User: The target is an Mth938-like domain-containing protein from Thermodesulfobacteriota, and the binder is an antibody Fv.

Target sequence: MAHIDDYSFGSMTIDGHAFHEDVTIVRGKAAGGWWRKSGHLAGIQDLKDVVAARPKVLVLGTGSSGLLQIDPALPGLLREQGIELIAQPTPQAVATFNRLAQQSLDVAGAFHLTC

Starting Fv: VH: QVQLKQSGPGLVAPSQSLSITCTVSGFSLTRKPMSWVRQPPGKGLEWLGVIFSYGYEWYNSALKSRLTISKDNSKSQVFLKMNSLQSEDTARYYCASLHHSRGHKDYWGQGTSVTVSA VL: DVLMTQSPLSLPVSLGDQASISCRSSQSLLQGEGYTSLEWYLQKPGQSPKLLIYKVSKRASGVPNRFSGSGSGTDFTLKISRVEAEDLGVYYCFQKLHLPLTFGGGTKLEIK

Folding the sequences together gives this model.
């Protein structure tokens, strides 16, 4: 089960490994290079690996100041797949992800690390 | 084993440009962000900007129009360029690794003293 | 910009004294429960700065246990339980959560 050790502007440490780009955690595995078709908007097309893993919850970090926007259709589309979305500014999303993962909930993460 | 070695200091005429090279040994620039920080004489530290592993740069907005941070991964070098220098830009300029991971150890260059003559 | 205000600007001490340095941020640095990217650096005379404390209260490698950090949200404190000569210099708090990253103005720890 993945644990987020630290977050600061543009940087996240997950299970002792540093990431300096937007990152996902799927089935306990962290990967850099999370890219979105529209750089300021997260939509269902940007989350194919998350949807394929079918977690119970997706925690979405919207940046250090919460400026990443969420496609208004995204919560409903995820719910149709059985996935509940929790979207928060990334500083708060870290705490939420770690808490849910510690409770053994099937949780995935997608985190925007800058603004 | 880690060293951040900076280019030598210089006297700079007003309105000229500053260029500083930070040469890194002991880790790869593909894995760690590199920051620049300056300190005017007798004053505190001012963060100038950072270049991340994939080459994305973020700058202090107060200086953004005059700053360029770049790197050459193959030469293990990070560069600071600042244009249109004035007397208030007189400072010691540091390169630093401030986004520490395991071990929680920061690394700093020795600093480069830059004086902008009146 | 997040303004980091330190007090006092100068802290004269005798060796062996307890010292306490305050840092206040203009915005909350809280990252949910238990996570705050607030750091303390020491710059000894003639040297580059060096990390002392990260995550508010965790000592960096090699830092003696006489250094302790505390605080939450906007108010942070560095304490030195028994000042030694090697502790003299300028202490800076630093936040790296919000762009631009900002240092406090510094607190000079010096002999009375």

Where does the Fv sit?

Advisor: It is modelled over the target's strands and loop from Asp5 to Ser11, and reaches nearby residues including His20, Glu21, Pro91, Thr114 and Cys115. Every structure and outcome here is computed, and none is measured. Antibody residues are marked VH or VL and numbered sequentially along each chain; unmarked residues belong to the target.

User: Up, down or flat: binding after VH p.Tyr54Asn with VL p.Lys96Asp?

Advisor: Flat, by prediction. In CDR-H2, VH Tyr54 rests against Glu21 and hydrogen-bonds to it, whereas asparagine only grazes His20 and Glu21. In CDR-L3, VL Asp96 keeps the lysine's contact with Ser8 and its main-chain hydrogen bond with Phe9. Such a bond needs no particular side chain, which may be why the charge reversal is tolerated. Elsewhere, VH Phe52 gains Phe9 and VL Glu33 gains Ala95, while VH His99 loses Ser11. The starting design remains the current lead.

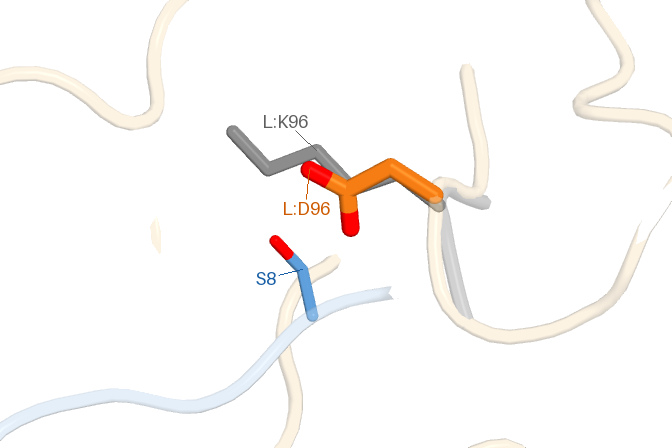
VL p.Lys96Asp beside Ser8, with the old side chain in gray, the new one in orange and the target in blue. Dashes in these pictures mark polar contacts in a single prediction; some don't hold up in repeat predictions, and the text doesn't count them.

User: Does the variant with VL p.His98Tyr and VL p.Leu99Asn retain, exceed or fall short of the current lead's binding?

Advisor: It is predicted to exceed it. In CDR-L3, VL His98 only skims Ser64 and Ser65, while the larger tyrosine settles against Ser64. VL Asn99 contacts Phe9 as the leucine does, and VH Phe52 trades His20 for Phe9. Closer packing around Ser64 and Phe9 may explain the gain, though neither mutation can be credited alone. Both are carried forward.

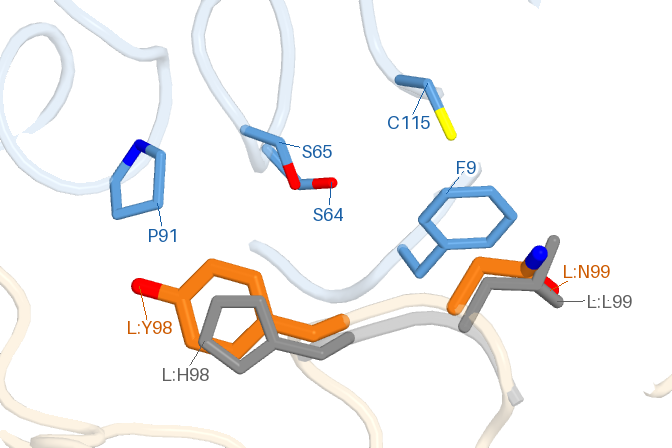
VL p.His98Tyr and VL p.Leu99Asn with Phe9, Ser64, Ser65, Pro91 and Cys115.

User: Is binding enhanced by VH p.Ser53Phe with VL p.Glu33Gly?

Advisor: No, predicted binding is greatly diminished. In the current lead, VH Ser53 of CDR-H2 brushes His20, and VL Glu33 of CDR-L1 brushes Ala95. The variant cannot be placed reliably, so there are no new contacts to explain the drop. Phenylalanine might crowd its surroundings, or glycine might loosen its loop. Neither is kept.

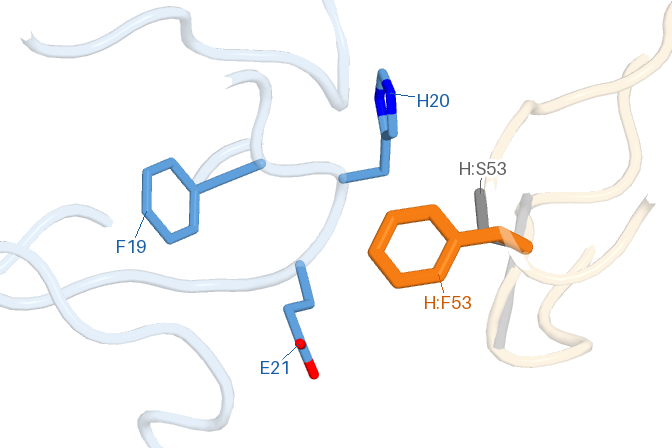
VH p.Ser53Phe laid onto the current lead's pose, near Phe19, His20 and Glu21.

User: What do VH p.Trp58Val and VL p.Leu101Trp do to binding?

Advisor: They weaken it sharply in the model. VH Trp58 in CDR-H2 spans Phe9, Thr114 and Cys115, but valine reaches only Phe9. In CDR-L3, VL Trp101 lies against Phe9, which the leucine hardly reaches. VH Tyr54 and VH His99 gain contact with His20, and the former loses its hydrogen bond to Glu21. Uncovering Thr114 and Cys115 is a plausible cost, although the added VL bulk could also matter. The current lead stands.

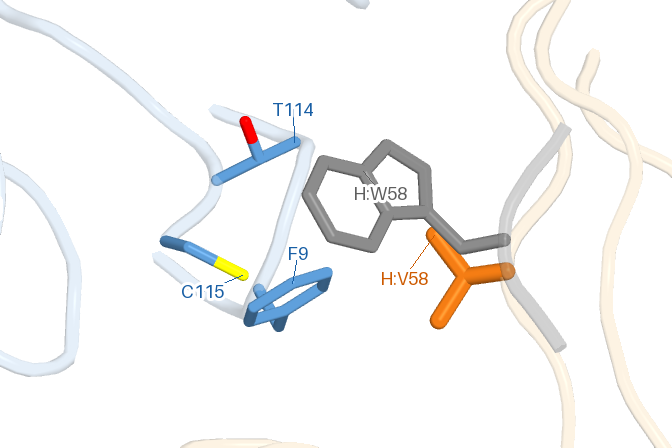
VH p.Trp58Val with Phe9, Thr114 and Cys115.

User: Is the variant with VH p.Tyr54Ser and VL p.Leu97Phe a tighter or a looser binder than the current lead?

Advisor: Much looser, as computed. VH Ser54 gives up Glu21 and only grazes His20. In CDR-L3, VL Leu97 sits against Tyr7 and Pro91; phenylalanine keeps Tyr7 and adds a main-chain hydrogen bond to Ser64, but loses Pro91. VL Gln31 and VL Ser37 also lose their hydrogen bonds to the Tyr7 backbone, suggesting that the larger ring may disturb neighbouring CDR-L1. The pair is dropped.

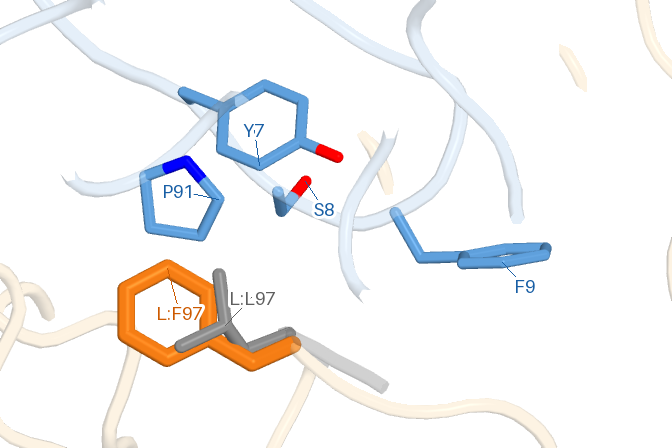
VL p.Leu97Phe with Tyr7, Ser8, Phe9 and Pro91.

User: Does VL p.Gln31Ile make a poorer, better or equivalent binder?

Advisor: A far poorer one is predicted. VL Gln31 in CDR-L1 hydrogen-bonds to the Tyr7 backbone while leaning on Pro91. Isoleucine has no polar side-chain group to make that bond, which may be why no dependable binding arrangement emerges. Glutamine stays.

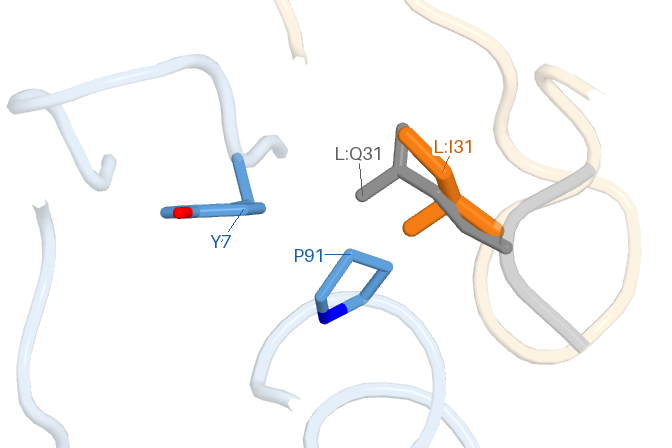
VL p.Gln31Ile superimposed on the current lead's pose, beside Tyr7 and Pro91.

User: And after VL p.Gln31Thr: up, down or flat?

Advisor: Down, in the prediction. Threonine keeps the Pro91 contact but loses the bond to Tyr7, probably because its hydroxyl cannot reach as far as the glutamine amide. VH Phe52 also loses Phe9, and VH Arg102 loses its hydrogen bond to the Gly16 backbone. The current lead is unchanged.

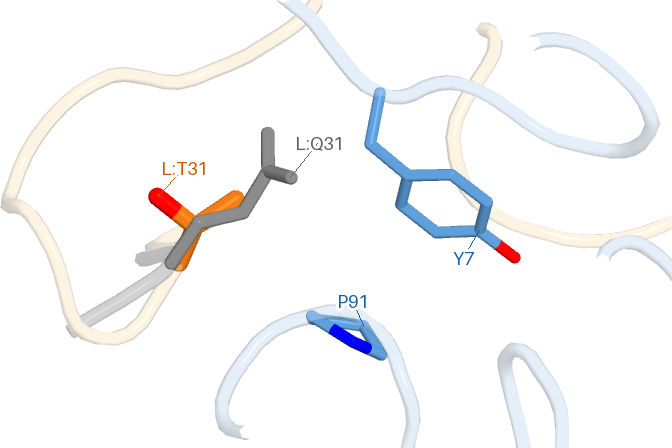
VL p.Gln31Thr with Tyr7 and Pro91.

User: Does VL p.Gln31Arg retain, exceed or fall short of the current lead's binding?

Advisor: It is expected to fall far short. No trustworthy pose replaces the glutamine's hold on Tyr7 and Pro91. Arginine can donate hydrogen bonds, but it is longer and charged, so it may not fit the same space. It is not kept.

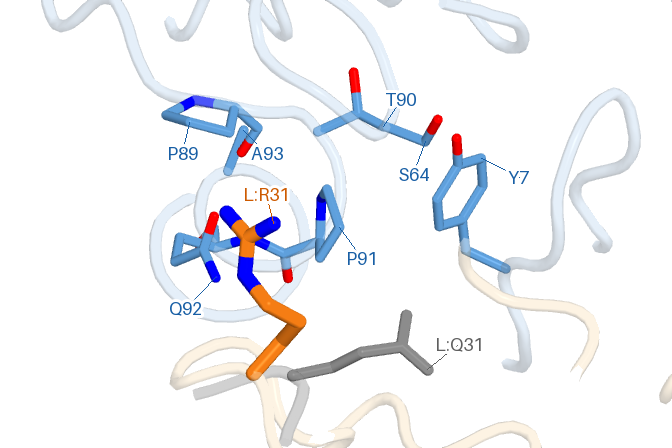
VL p.Gln31Arg laid onto the current lead's pose, among Tyr7, Ser64 and Pro89 through Ala93.

User: Is binding enhanced by VH p.Tyr54Ile?

Advisor: No, predicted binding is essentially unaltered. Isoleucine still rests against Glu21, without the tyrosine's hydrogen bond. Together with the asparagine variant, this suggests that neither the bond nor the ring contributes much. The current lead keeps tyrosine.

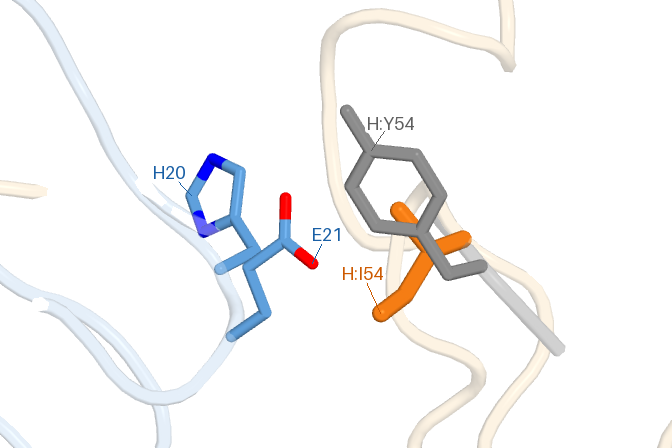
VH p.Tyr54Ile with His20 and Glu21.

User: What does VL p.Lys55Ile do to binding?

Advisor: It greatly weakens modelled binding. VL Lys55 in CDR-L2 hydrogen-bonds to the Asp5 backbone and lies along Asp6; with isoleucine, the Fv's placement becomes uncertain. A flexible, positive side chain probably suits this acidic patch much better than a branched hydrophobic one. Lysine stays.

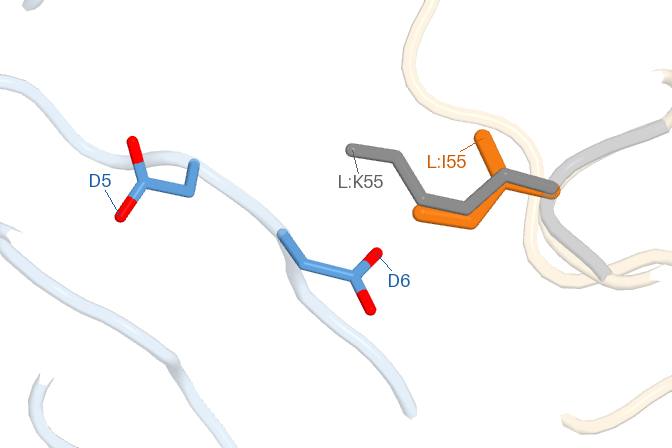
VL p.Lys55Ile overlaid on the current lead's pose, beside Asp5 and Asp6.

User: Relative to the current lead, is VL p.Gln31Asp tighter or looser?

Advisor: Looser, by prediction. Aspartate touches Pro91 but loses the Tyr7 bond, and the Fv adopts a different pose. It is shorter than glutamine and lacks the amide's hydrogen-bond donor, either of which could account for the loss. It is set aside.

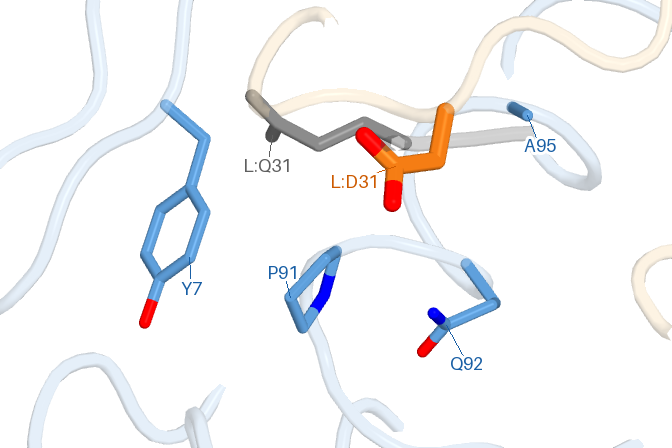
VL p.Gln31Asp with Tyr7, Pro91, Gln92 and Ala95.

User: Do VH p.Phe52Ile and VL p.Leu97Ala make a poorer, better or equivalent binder?

Advisor: A far poorer one, as computed. In the current lead, VH Phe52 of CDR-H2 covers Phe9 and Gly10, while VL Leu97 bridges Tyr7 and Pro91. The variant yields no reliable complex. Both mutations shrink hydrophobic side chains at the interface, so lost packing is a likely cause, but their shares cannot be separated. Neither is kept.

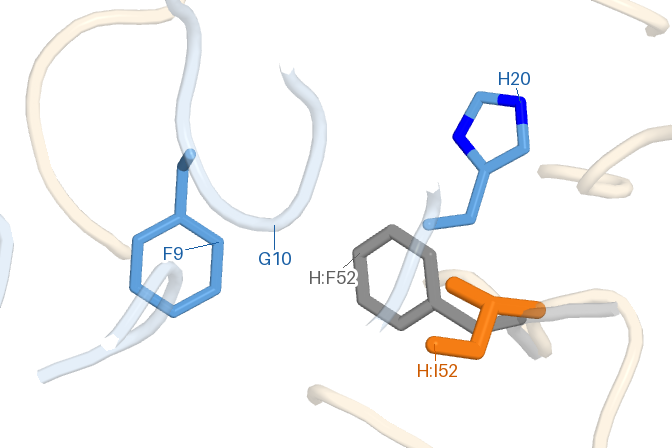
VH p.Phe52Ile laid onto the current lead's pose, with Phe9, Gly10 and His20.

User: Up, down or flat: binding after VH p.Trp58Phe?

Advisor: Up, in the model. Phenylalanine contacts Phe9, Thr114 and Cys115 just as tryptophan does, so the contacts alone do not explain the gain. The smaller ring may fit more comfortably while still spanning a surface that valine cannot. This variant becomes the current lead.

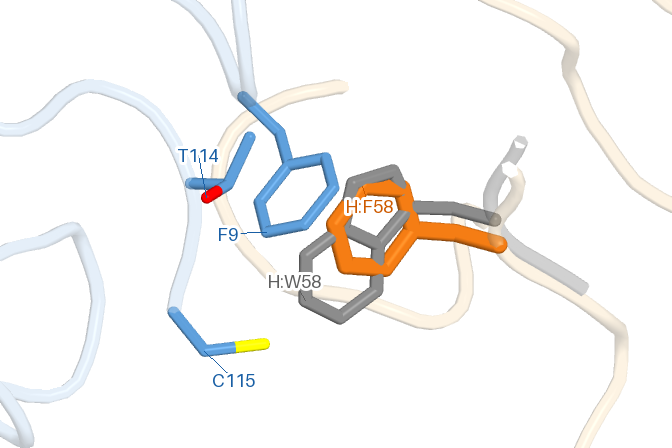
VH p.Trp58Phe with Phe9, Thr114 and Cys115.

User: Does VL p.Tyr35Lys retain, exceed or fall short of the current lead's binding?

Advisor: It is predicted to exceed it. At this CDR-L1 position, both tyrosine and lysine hydrogen-bond to the Asp5 backbone, but lysine brings a positive charge near Asp5 and Asp6. Along the same loop, VL Gly32 gains a main-chain hydrogen bond with Pro91, and VL Glu33 now touches and hydrogen-bonds to Asn98.

In exchange, VH His99 and VL Lys55 lose their bonds to the backbones of Phe9 and Asp5, respectively, and VL Lys96 loses Ser8. Matching charges and a better-seated CDR-L1 plausibly outweigh those losses. The mutation is carried forward.

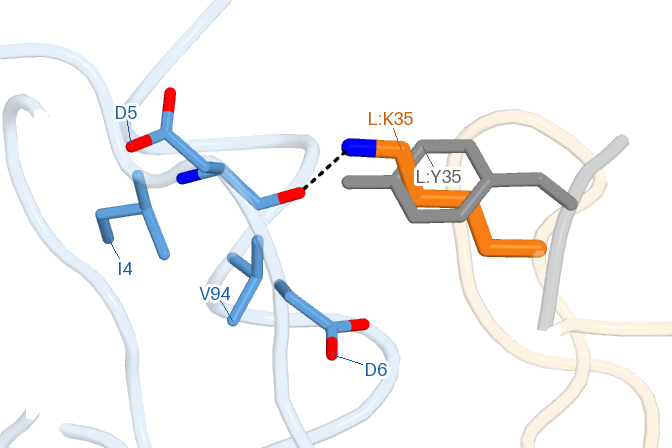
VL p.Tyr35Lys with Ile4, Asp5, Asp6 and Val94.

User: Which design is best overall?

Advisor: The one combining VH p.Trp58Phe with VL p.Tyr35Lys, VL p.His98Tyr and VL p.Leu99Asn. Its predicted binding is far better than the starting design's, and its interface is modelled with confidence.

Final Fv: VH: QVQLKQSGPGLVAPSQSLSITCTVSGFSLTRKPMSWVRQPPGKGLEWLGVIFSYGYEFYNSALKSRLTISKDNSKSQVFLKMNSLQSEDTARYYCASLHHSRGHKDYWGQGTSVTVSA VL: DVLMTQSPLSLPVSLGDQASISCRSSQSLLQGEGKTSLEWYLQKPGQSPKLLIYKVSKRASGVPNRFSGSGSGTDFTLKISRVEAEDLGVYYCFQKLYNPLTFGGGTKLEIK

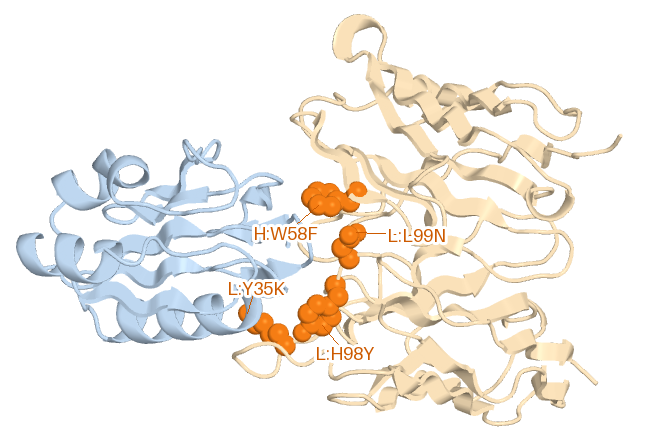
The whole final complex, with the target in pale blue, the Fv in pale orange and the side chains that differ from the start as orange spheres.

User: What does this target want from a binder?

Advisor: The predictions favor hydrogen bonds to the backbone from Asp5 to Phe9, made by VL Gln31, VL Lys35, VL Ser37 and the main chain of VL Lys96. Glutamine at VL 31 outperforms isoleucine, threonine, arginine and aspartate. Beside Asp5 and Asp6, lysine is favored at both VL 35 and VL 55.

They also favor well-sized packing groups: phenylalanine at VH 58 over Phe9, Thr114 and Cys115 and, judging only from paired mutations, phenylalanine at VH 52, leucine at VL 97, and tyrosine at VL 98 with asparagine at VL 99. VH 54 and VL 96 appear more tolerant.

Beyond replacing VL Gln31 or putting isoleucine at VL 55, the changes predicted to hurt are the paired ones that shrink VH 52 or VH 58 to an aliphatic residue, resize VL Leu97, or combine bulk at VH 53 with glycine at VL 33.